# Designing a minibinder against an XRE family transcriptional regulator

A site that mixes exposed hydrophobic side chains with charges of both signs poses a chemical problem: a binder must cover the nonpolar patches while finding partners for the polar groups it takes out of water. Here such a site spanned loops, strands and helices of an XRE family transcriptional regulator from Alphaproteobacteria.

Target sequence: MTTQEMSRKHPVSGKDLLRGEREITLTFRGQMMRVMMPGWYAADDLTGDDGLHDPADMKISDRALNSLKAQAAGLLIPAEVKSIRKRLRITQREAGTIIGGGPNAFQKYETGDILVSKAIDTALRLLARDPARLQELRAEDPAARGG

Starting binder, 84 residues: MFNLTKEQKEKIYILAKEYLKKEEEAFDRKASKDEEKKIRREFKREVMKVFFGEDDEKVKIYMLLFNPGIYLVKLIEEVEEEEQ

All structures and effects on binding were computed with a model, and none was measured. Each candidate was made from the best design so far and compared with it. Residues belong to the binder unless assigned to the target.

1. Met1 to Ala, Phe27 to Asp and Phe52 to Met came first. Phe27, in helix 1, had rested against target Phe28, Lys69, Ala72 and Ala73. In the loops, Met1 had grazed target Asp49 and Asp50, and Phe52 had covered target Pro11. The predicted effect was strongly negative, and the binder could not be placed reliably. Putting a carboxylate into a largely nonpolar patch was a plausible cause, although no edit was isolated.

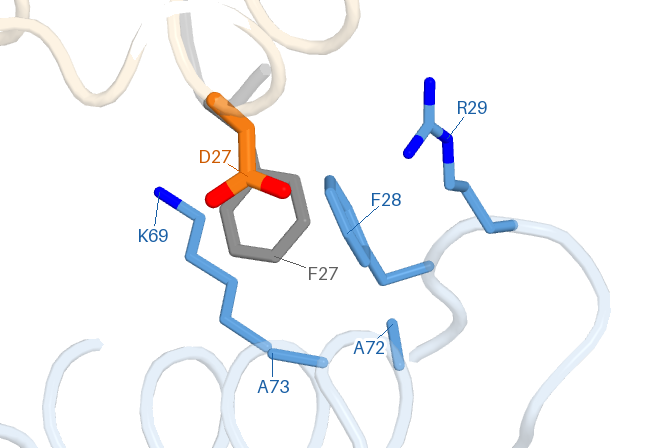
Phe27 to Asp, overlaid on the earlier pose, with the old side chain gray, the new one orange, and target Phe28, Lys69, Ala72 and Ala73 blue. These views use one predicted model apiece and draw its polar contacts as dashes; only those that persist from model to model count as bonds in the text.

2. Phe27 to Leu and Phe52 to Tyr altered the same contacts around target Phe28 and Pro11, while Tyr71 to Phe changed a helix 4 residue that had brushed target Asp49. This candidate underperformed in silico. Leu27 only grazed target Leu115, Tyr52 added a hydrogen bond to the backbone of target Pro11, and Phe71 had no lasting partner. Leucine may have been too small to replace the ring.

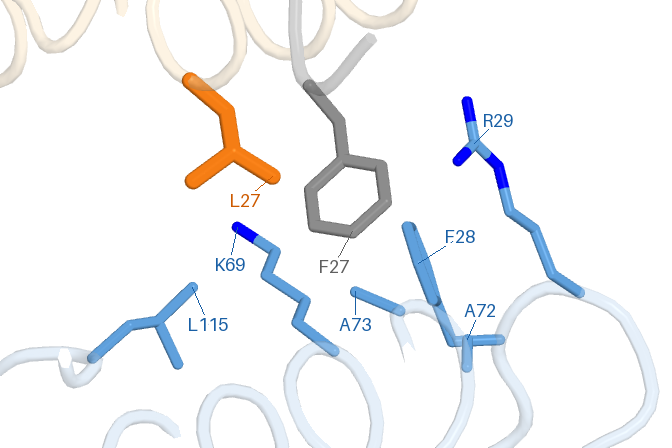
Phe27 to Leu, with target Phe28, Lys69, Ala72, Ala73 and Leu115.

3. Met1 to His, beside target Asp49 and Asp50, was paired with Glu24 to Arg, in helix 1, where the glutamate had formed a salt bridge with target Arg29. The candidate came out far behind in the prediction, with no dependable binding geometry. Repulsion between the arginines was the likeliest explanation.

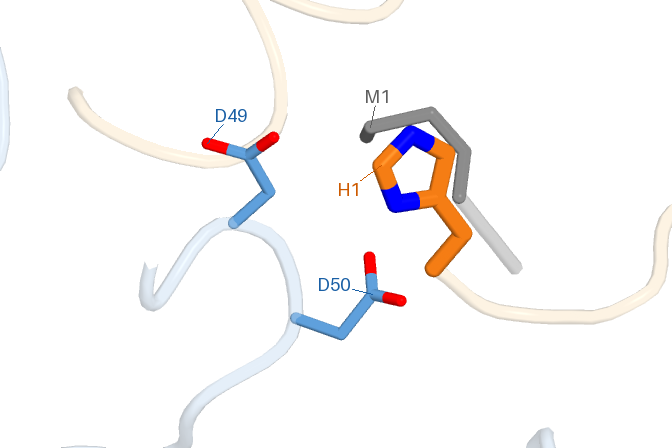
Met1 to His, overlaid on the earlier pose, with target Asp49 and Asp50.

4. Glu24 to Asp shortened the acid facing target Arg29, and Phe52 to Lys replaced the ring on target Pro11. The modelled interface improved, and both edits were carried forward. Asp24 kept the salt bridge and added a backbone hydrogen bond to target Arg29. Lys52 made no steady contact, but Ile61 now reached target Pro11 and Tyr62 reached target His10. Either the shorter acid or the removal of the ring may have let the binder settle more favorably.

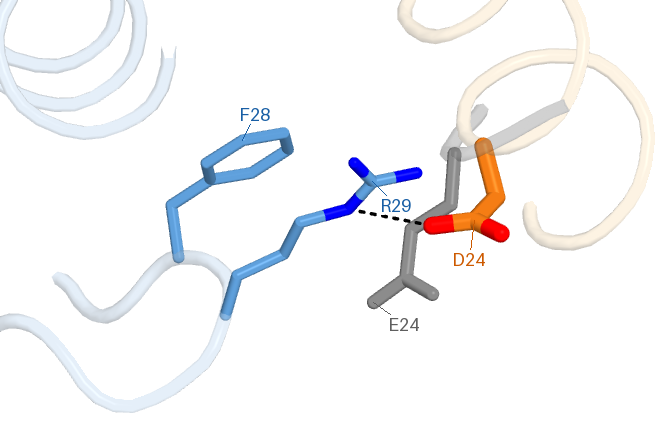
Glu24 to Asp, with target Phe28 and Arg29.

5. Lys33 to Val and Lys44 to Ala both lay in helix 2. Lys33 had hydrogen-bonded to the backbone of target Asp113, and Lys44 had skimmed target Met58. The pair was predicted to destabilize the complex greatly. Val33 met target Ile114, but the binder shifted and Leu65 lost its backbone hydrogen bond with target His53. The lysines may have helped orient the binder, though their modest contacts did not explain so large an effect.

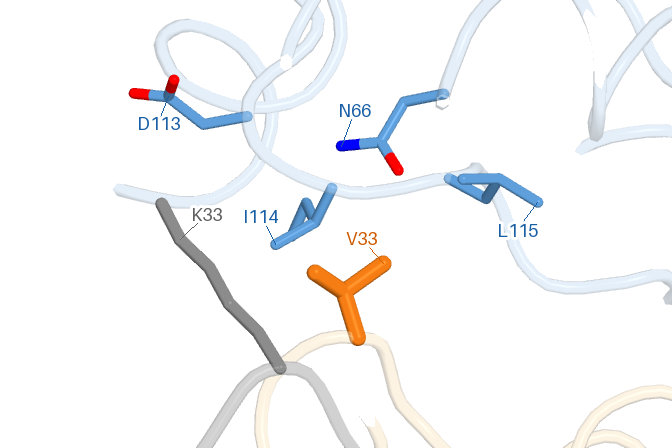
Lys33 to Val, with target Asn66, Asp113, Ile114 and Leu115.

6. Asp28 to Glu lengthened a helix 1 acid paired with target Arg29, and came with Leu65 to Gln and Ile70 to Gln. Leu65, in helix 3, had lain on target Leu52 while bonding to target His53; Ile70, in helix 4, had touched target Ile24, Met37 and Ser61. The modelled interface deteriorated sharply. Glu28 kept the salt bridge, but the binder moved, the backbone bond disappeared, and Gln70 retained only target Ile24. Polar amides probably suited these greasy surfaces poorly.

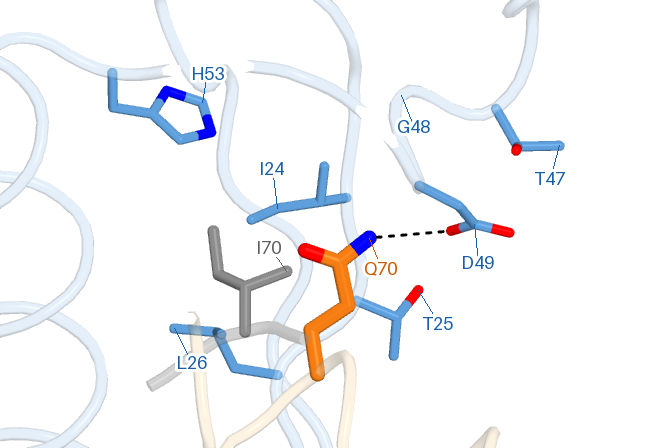
Ile70 to Gln, with target Ile24, Leu26 and His53.

7. Phe66 to Leu and Asn67 to Ser changed the loop between helices 3 and 4. Phe66 had lightly touched target Leu52 and Met58, while Asn67 had hydrogen-bonded to target His53 and Ser61. This candidate underperformed by a wide margin in silico. Leu66 had no stable contact, Ser67 merely grazed target Met58 and Asp62, and the displaced binder lost the Leu65 backbone bond. Serine was probably too short to reach the amide's partners.

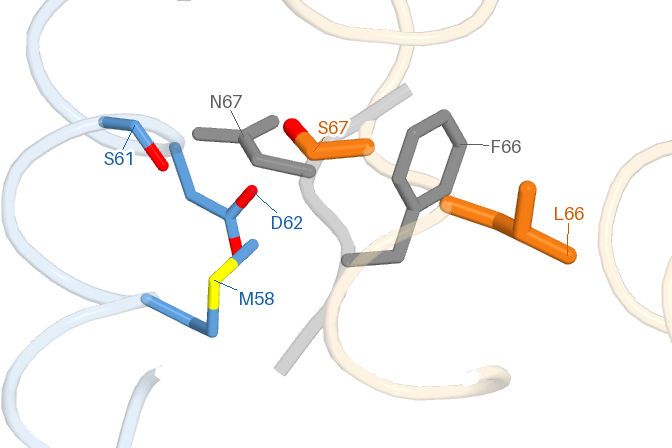
Asn67 to Ser and Phe66 to Leu, with the old binder overlaid on the new pose, near target Met58, Ser61 and Asp62.

8. Phe27 to Leu was combined with Lys58 to Glu and Tyr71 to Arg. Phe27 had contacted target Phe28, Arg29 and Lys69, and Lys58, in helix 3, had brushed target Pro11. Tyr71 had lain along a target loop, bonding to the backbone of its Gly48 and Gly51. The predicted effect was severely negative, and no reliable placement emerged. Losing the aromatic rings plausibly removed important packing, though the charge reversal could have contributed.

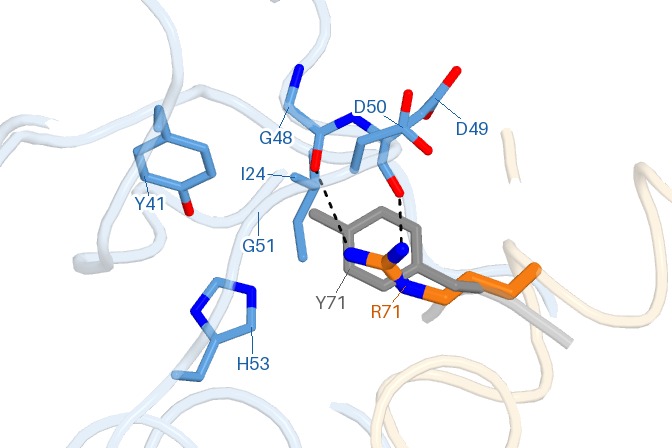
Tyr71 to Arg, with target Gly48, Asp49, Gly51 and His53.

9. Ile61 to Tyr changed a helix 3 residue resting on target Pro11. With it came Leu65 to Gln, at target Leu52 and His53, and Ile70 to Leu, at target Ile24, Met37 and Ser61. The candidate fell behind in the prediction. Tyr61 spread over target His10, Pro11, Val12 and Leu52, Gln65 bonded to the backbone of target Gly51, and Leu70 touched target Ile24 and Met58. However, the binder shifted, and the new contacts apparently could not repay the lost backbone bond to target His53 and the reduced packing of Tyr62.

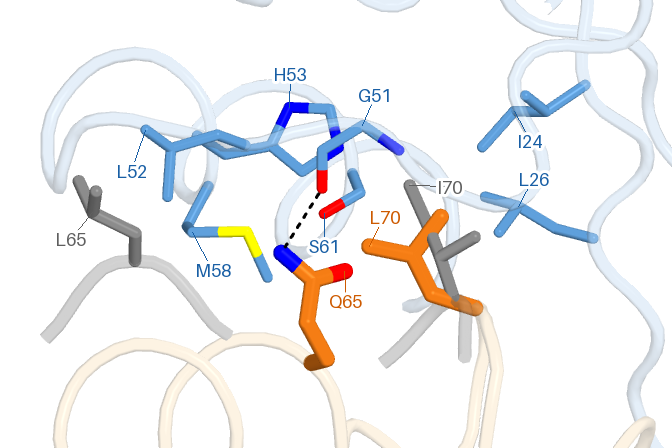
Ile70 to Leu and Leu65 to Gln, with target Ile24, Gly51, Leu52, His53 and Met58.

10. Asp56 to Leu altered a helix 3 position with no steady target partner, and Gly69 to Asn a helix 4 position that had just reached target Leu26. The candidate outperformed the best design so far in silico, and both edits were kept. Asn69 settled against target Leu65, and Tyr71 replaced Asn67 as a hydrogen-bond partner of target His53. The added side chain may have filled a gap, although an indirect benefit from Leu56 remained possible.

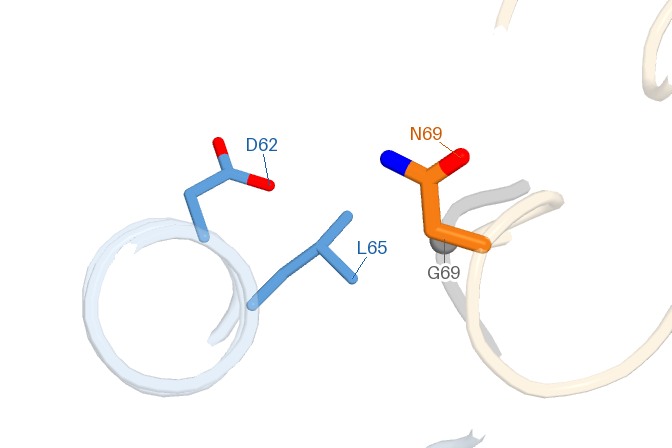
Gly69 to Asn, with target Asp62 and Leu65.

11. Arg40 to Asp, Asn67 to Gln and Val73 to Gln were made together. Arg40, in helix 2, had formed a salt bridge with target Asp62, Asn67 had bonded to target Ser61, and Val73, in helix 4, had lacked a regular contact. The edits were predicted to stabilize the complex, and all were carried forward. Asp40 lost the bridge and Gln73 only grazed target Thr27, but Gln67 hydrogen-bonded to target Ser61, Asp62 and the Met58 backbone. Asn69 also bonded to target Ser61 and Asp62. The longer amide probably supported a network that outweighed the lost ion pair.

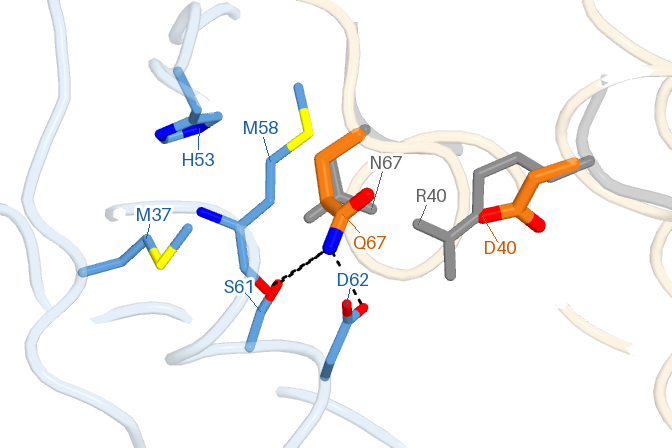
Asn67 to Gln and Arg40 to Asp, with target Met58, Ser61 and Asp62.

12. Glu23 to Met replaced a helix 1 acid paired with target Lys69, and Leu64 to Pro changed a helix 3 residue in faint contact with target His53 and Met58. The prediction was essentially unchanged, and neither edit was kept. Met23 found no steady partner, while Pro64 made the same faint contacts. The salt bridge seemed dispensable, perhaps because Glu36 also paired with target Lys69.

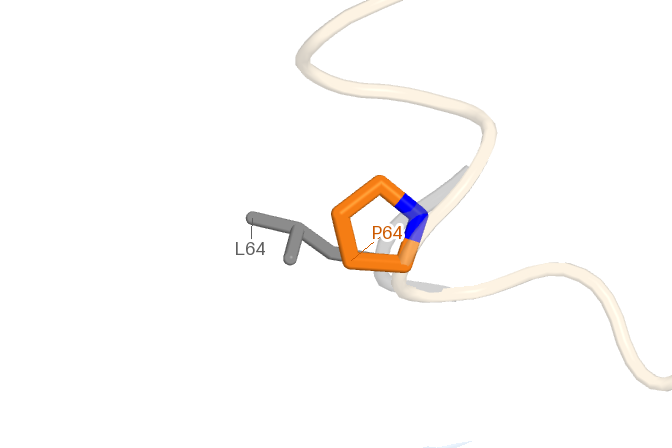
Leu64 to Pro, with no target residue near enough to be drawn.

13. Phe2 to Trp, Phe51 to Leu and Gln67 to Asn all fell in loops. Phe2 had rested on target Val12, Phe51 had no steady partner, and Gln67 had bonded to target Met58, Ser61 and Asp62. The modelled interface deteriorated. Neither Trp2 nor Leu51 held a contact, and Asn67 reached only target Ser61, again suggesting that side-chain length mattered at position 67.

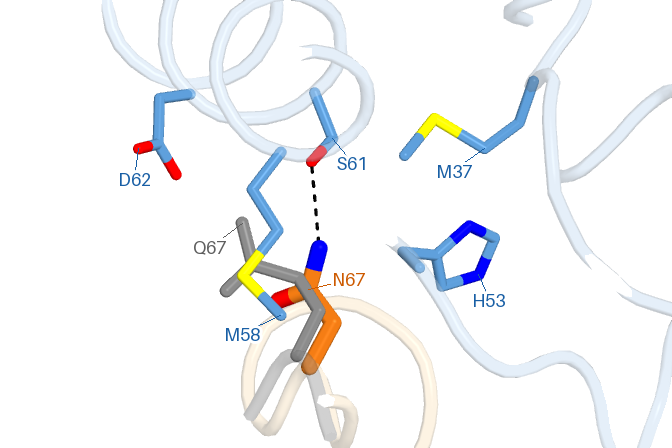
Gln67 to Asn, with target Met58, Ser61 and Asp62.

14. Lys52 to Phe, in a loop, and Glu54 to Asp, in helix 3, changed residues without lasting target contacts. The candidate came out far behind in the prediction. Phe52 covered target Pro11 and Val12, but the binder shifted, and Lys58, Ile61 and Tyr62 lost contacts along that stretch. The ring may have competed with helix 3, which aspartate, a poorer helix former, may also have weakened.

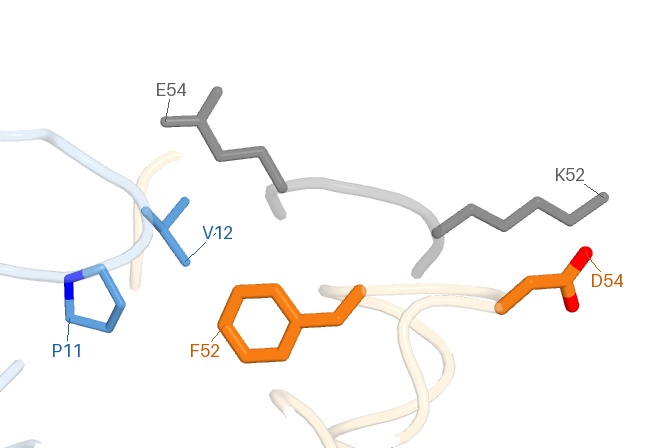
Lys52 to Phe and Glu54 to Asp, with the old binder overlaid on the new pose, near target Pro11 and Val12.

15. Lys52 to Phe, replacing the unengaged lysine, was next joined by Leu64 to Pro, at the edge of target His53 and Met58. The predicted effect was negative. Pro64 kept its marginal contacts, while Phe52 again occupied target Pro11 and Val12 and the same helix 3 contacts vanished. The repetition supported the idea of competition for one surface.

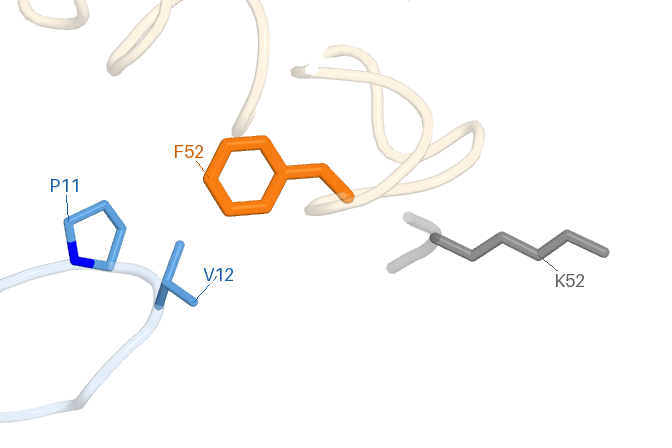
Lys52 to Phe, with the old binder overlaid on the new pose, near target Pro11 and Val12.

16. Phe2 to Trp enlarged the ring on target Val12, alongside Leu64 to Pro near target His53 and Met58. This candidate drew about level in silico and was not adopted. Both new residues kept their predecessors' contacts, suggesting that these positions tolerated the edits without benefiting from them.

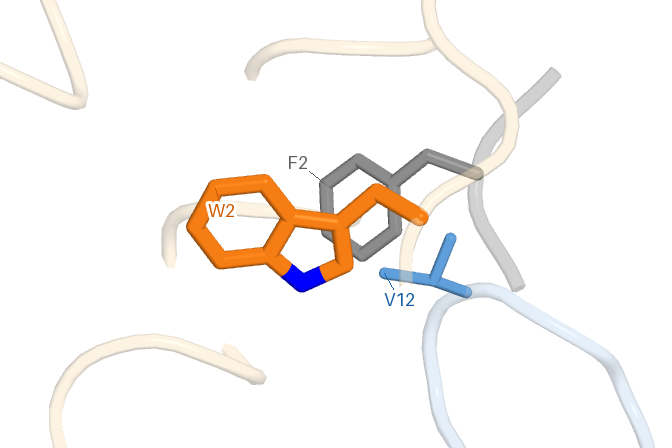
Phe2 to Trp, with target Val12.

17. Phe2 to Trp, at target Val12, was combined with Lys52 to Phe, where lysine had no steady partner. The pair was predicted to destabilize the complex. Trp2 moved to target His10 and Asp50, and Phe52 took target Pro11 and Val12 as helix 3 again lost contacts. Because Trp2 and Pro64 had been neutral together, Phe52 was the likely liability both here and in candidate 15.

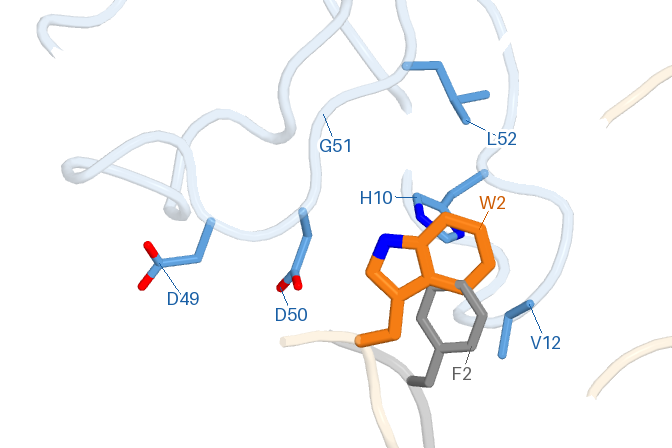
Phe2 to Trp, with the old binder overlaid on the new pose, near target His10, Val12 and Asp50.

The best design overall was candidate 11, which came out far ahead of the start in the prediction and had a confidently modelled interface. It carried Glu24 to Asp, Arg40 to Asp, Phe52 to Lys, Asp56 to Leu, Asn67 to Gln, Gly69 to Asn and Val73 to Gln.

Final sequence: MFNLTKEQKEKIYILAKEYLKKEDEAFDRKASKDEEKKIDREFKREVMKVFKGEDLEKVKIYMLLFQPNIYLQKLIEEVEEEEQ

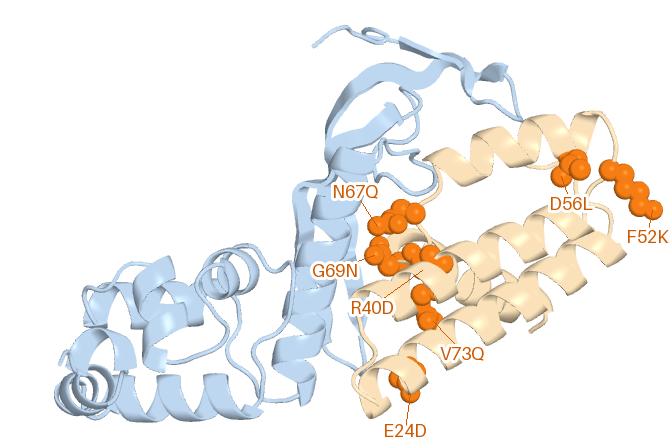
The final complex, with the target pale blue, the binder pale orange and side chains that differ from the start as orange spheres.

Since edits always came in groups, the preferences of single positions remained inferences. In helix 1, the predictions favored phenylalanine at 27 against target Phe28, Lys69, Ala72 and Ala73, with acids at 24 and 28 facing target Arg29. In helix 3, they favored Ile61 and Tyr62 around target Pro11, and leucine at 65 on target Leu52, its backbone bonded to target His53. Further along, they favored glutamine at 67 and asparagine at 69 to bond with target Ser61 and Asp62, isoleucine at 70 against target Ile24 and Met37, and tyrosine at 71 along the target loop from Asp49 to His53.

The predictions disfavored designs with a positive charge at 24, smaller nonaromatic residues at 27, glutamine at 65 or 70, shorter side chains at 67, an aromatic ring at 52, or the joint loss of Lys33 and Lys44. Added local contacts did not compensate when the binder shifted as a whole.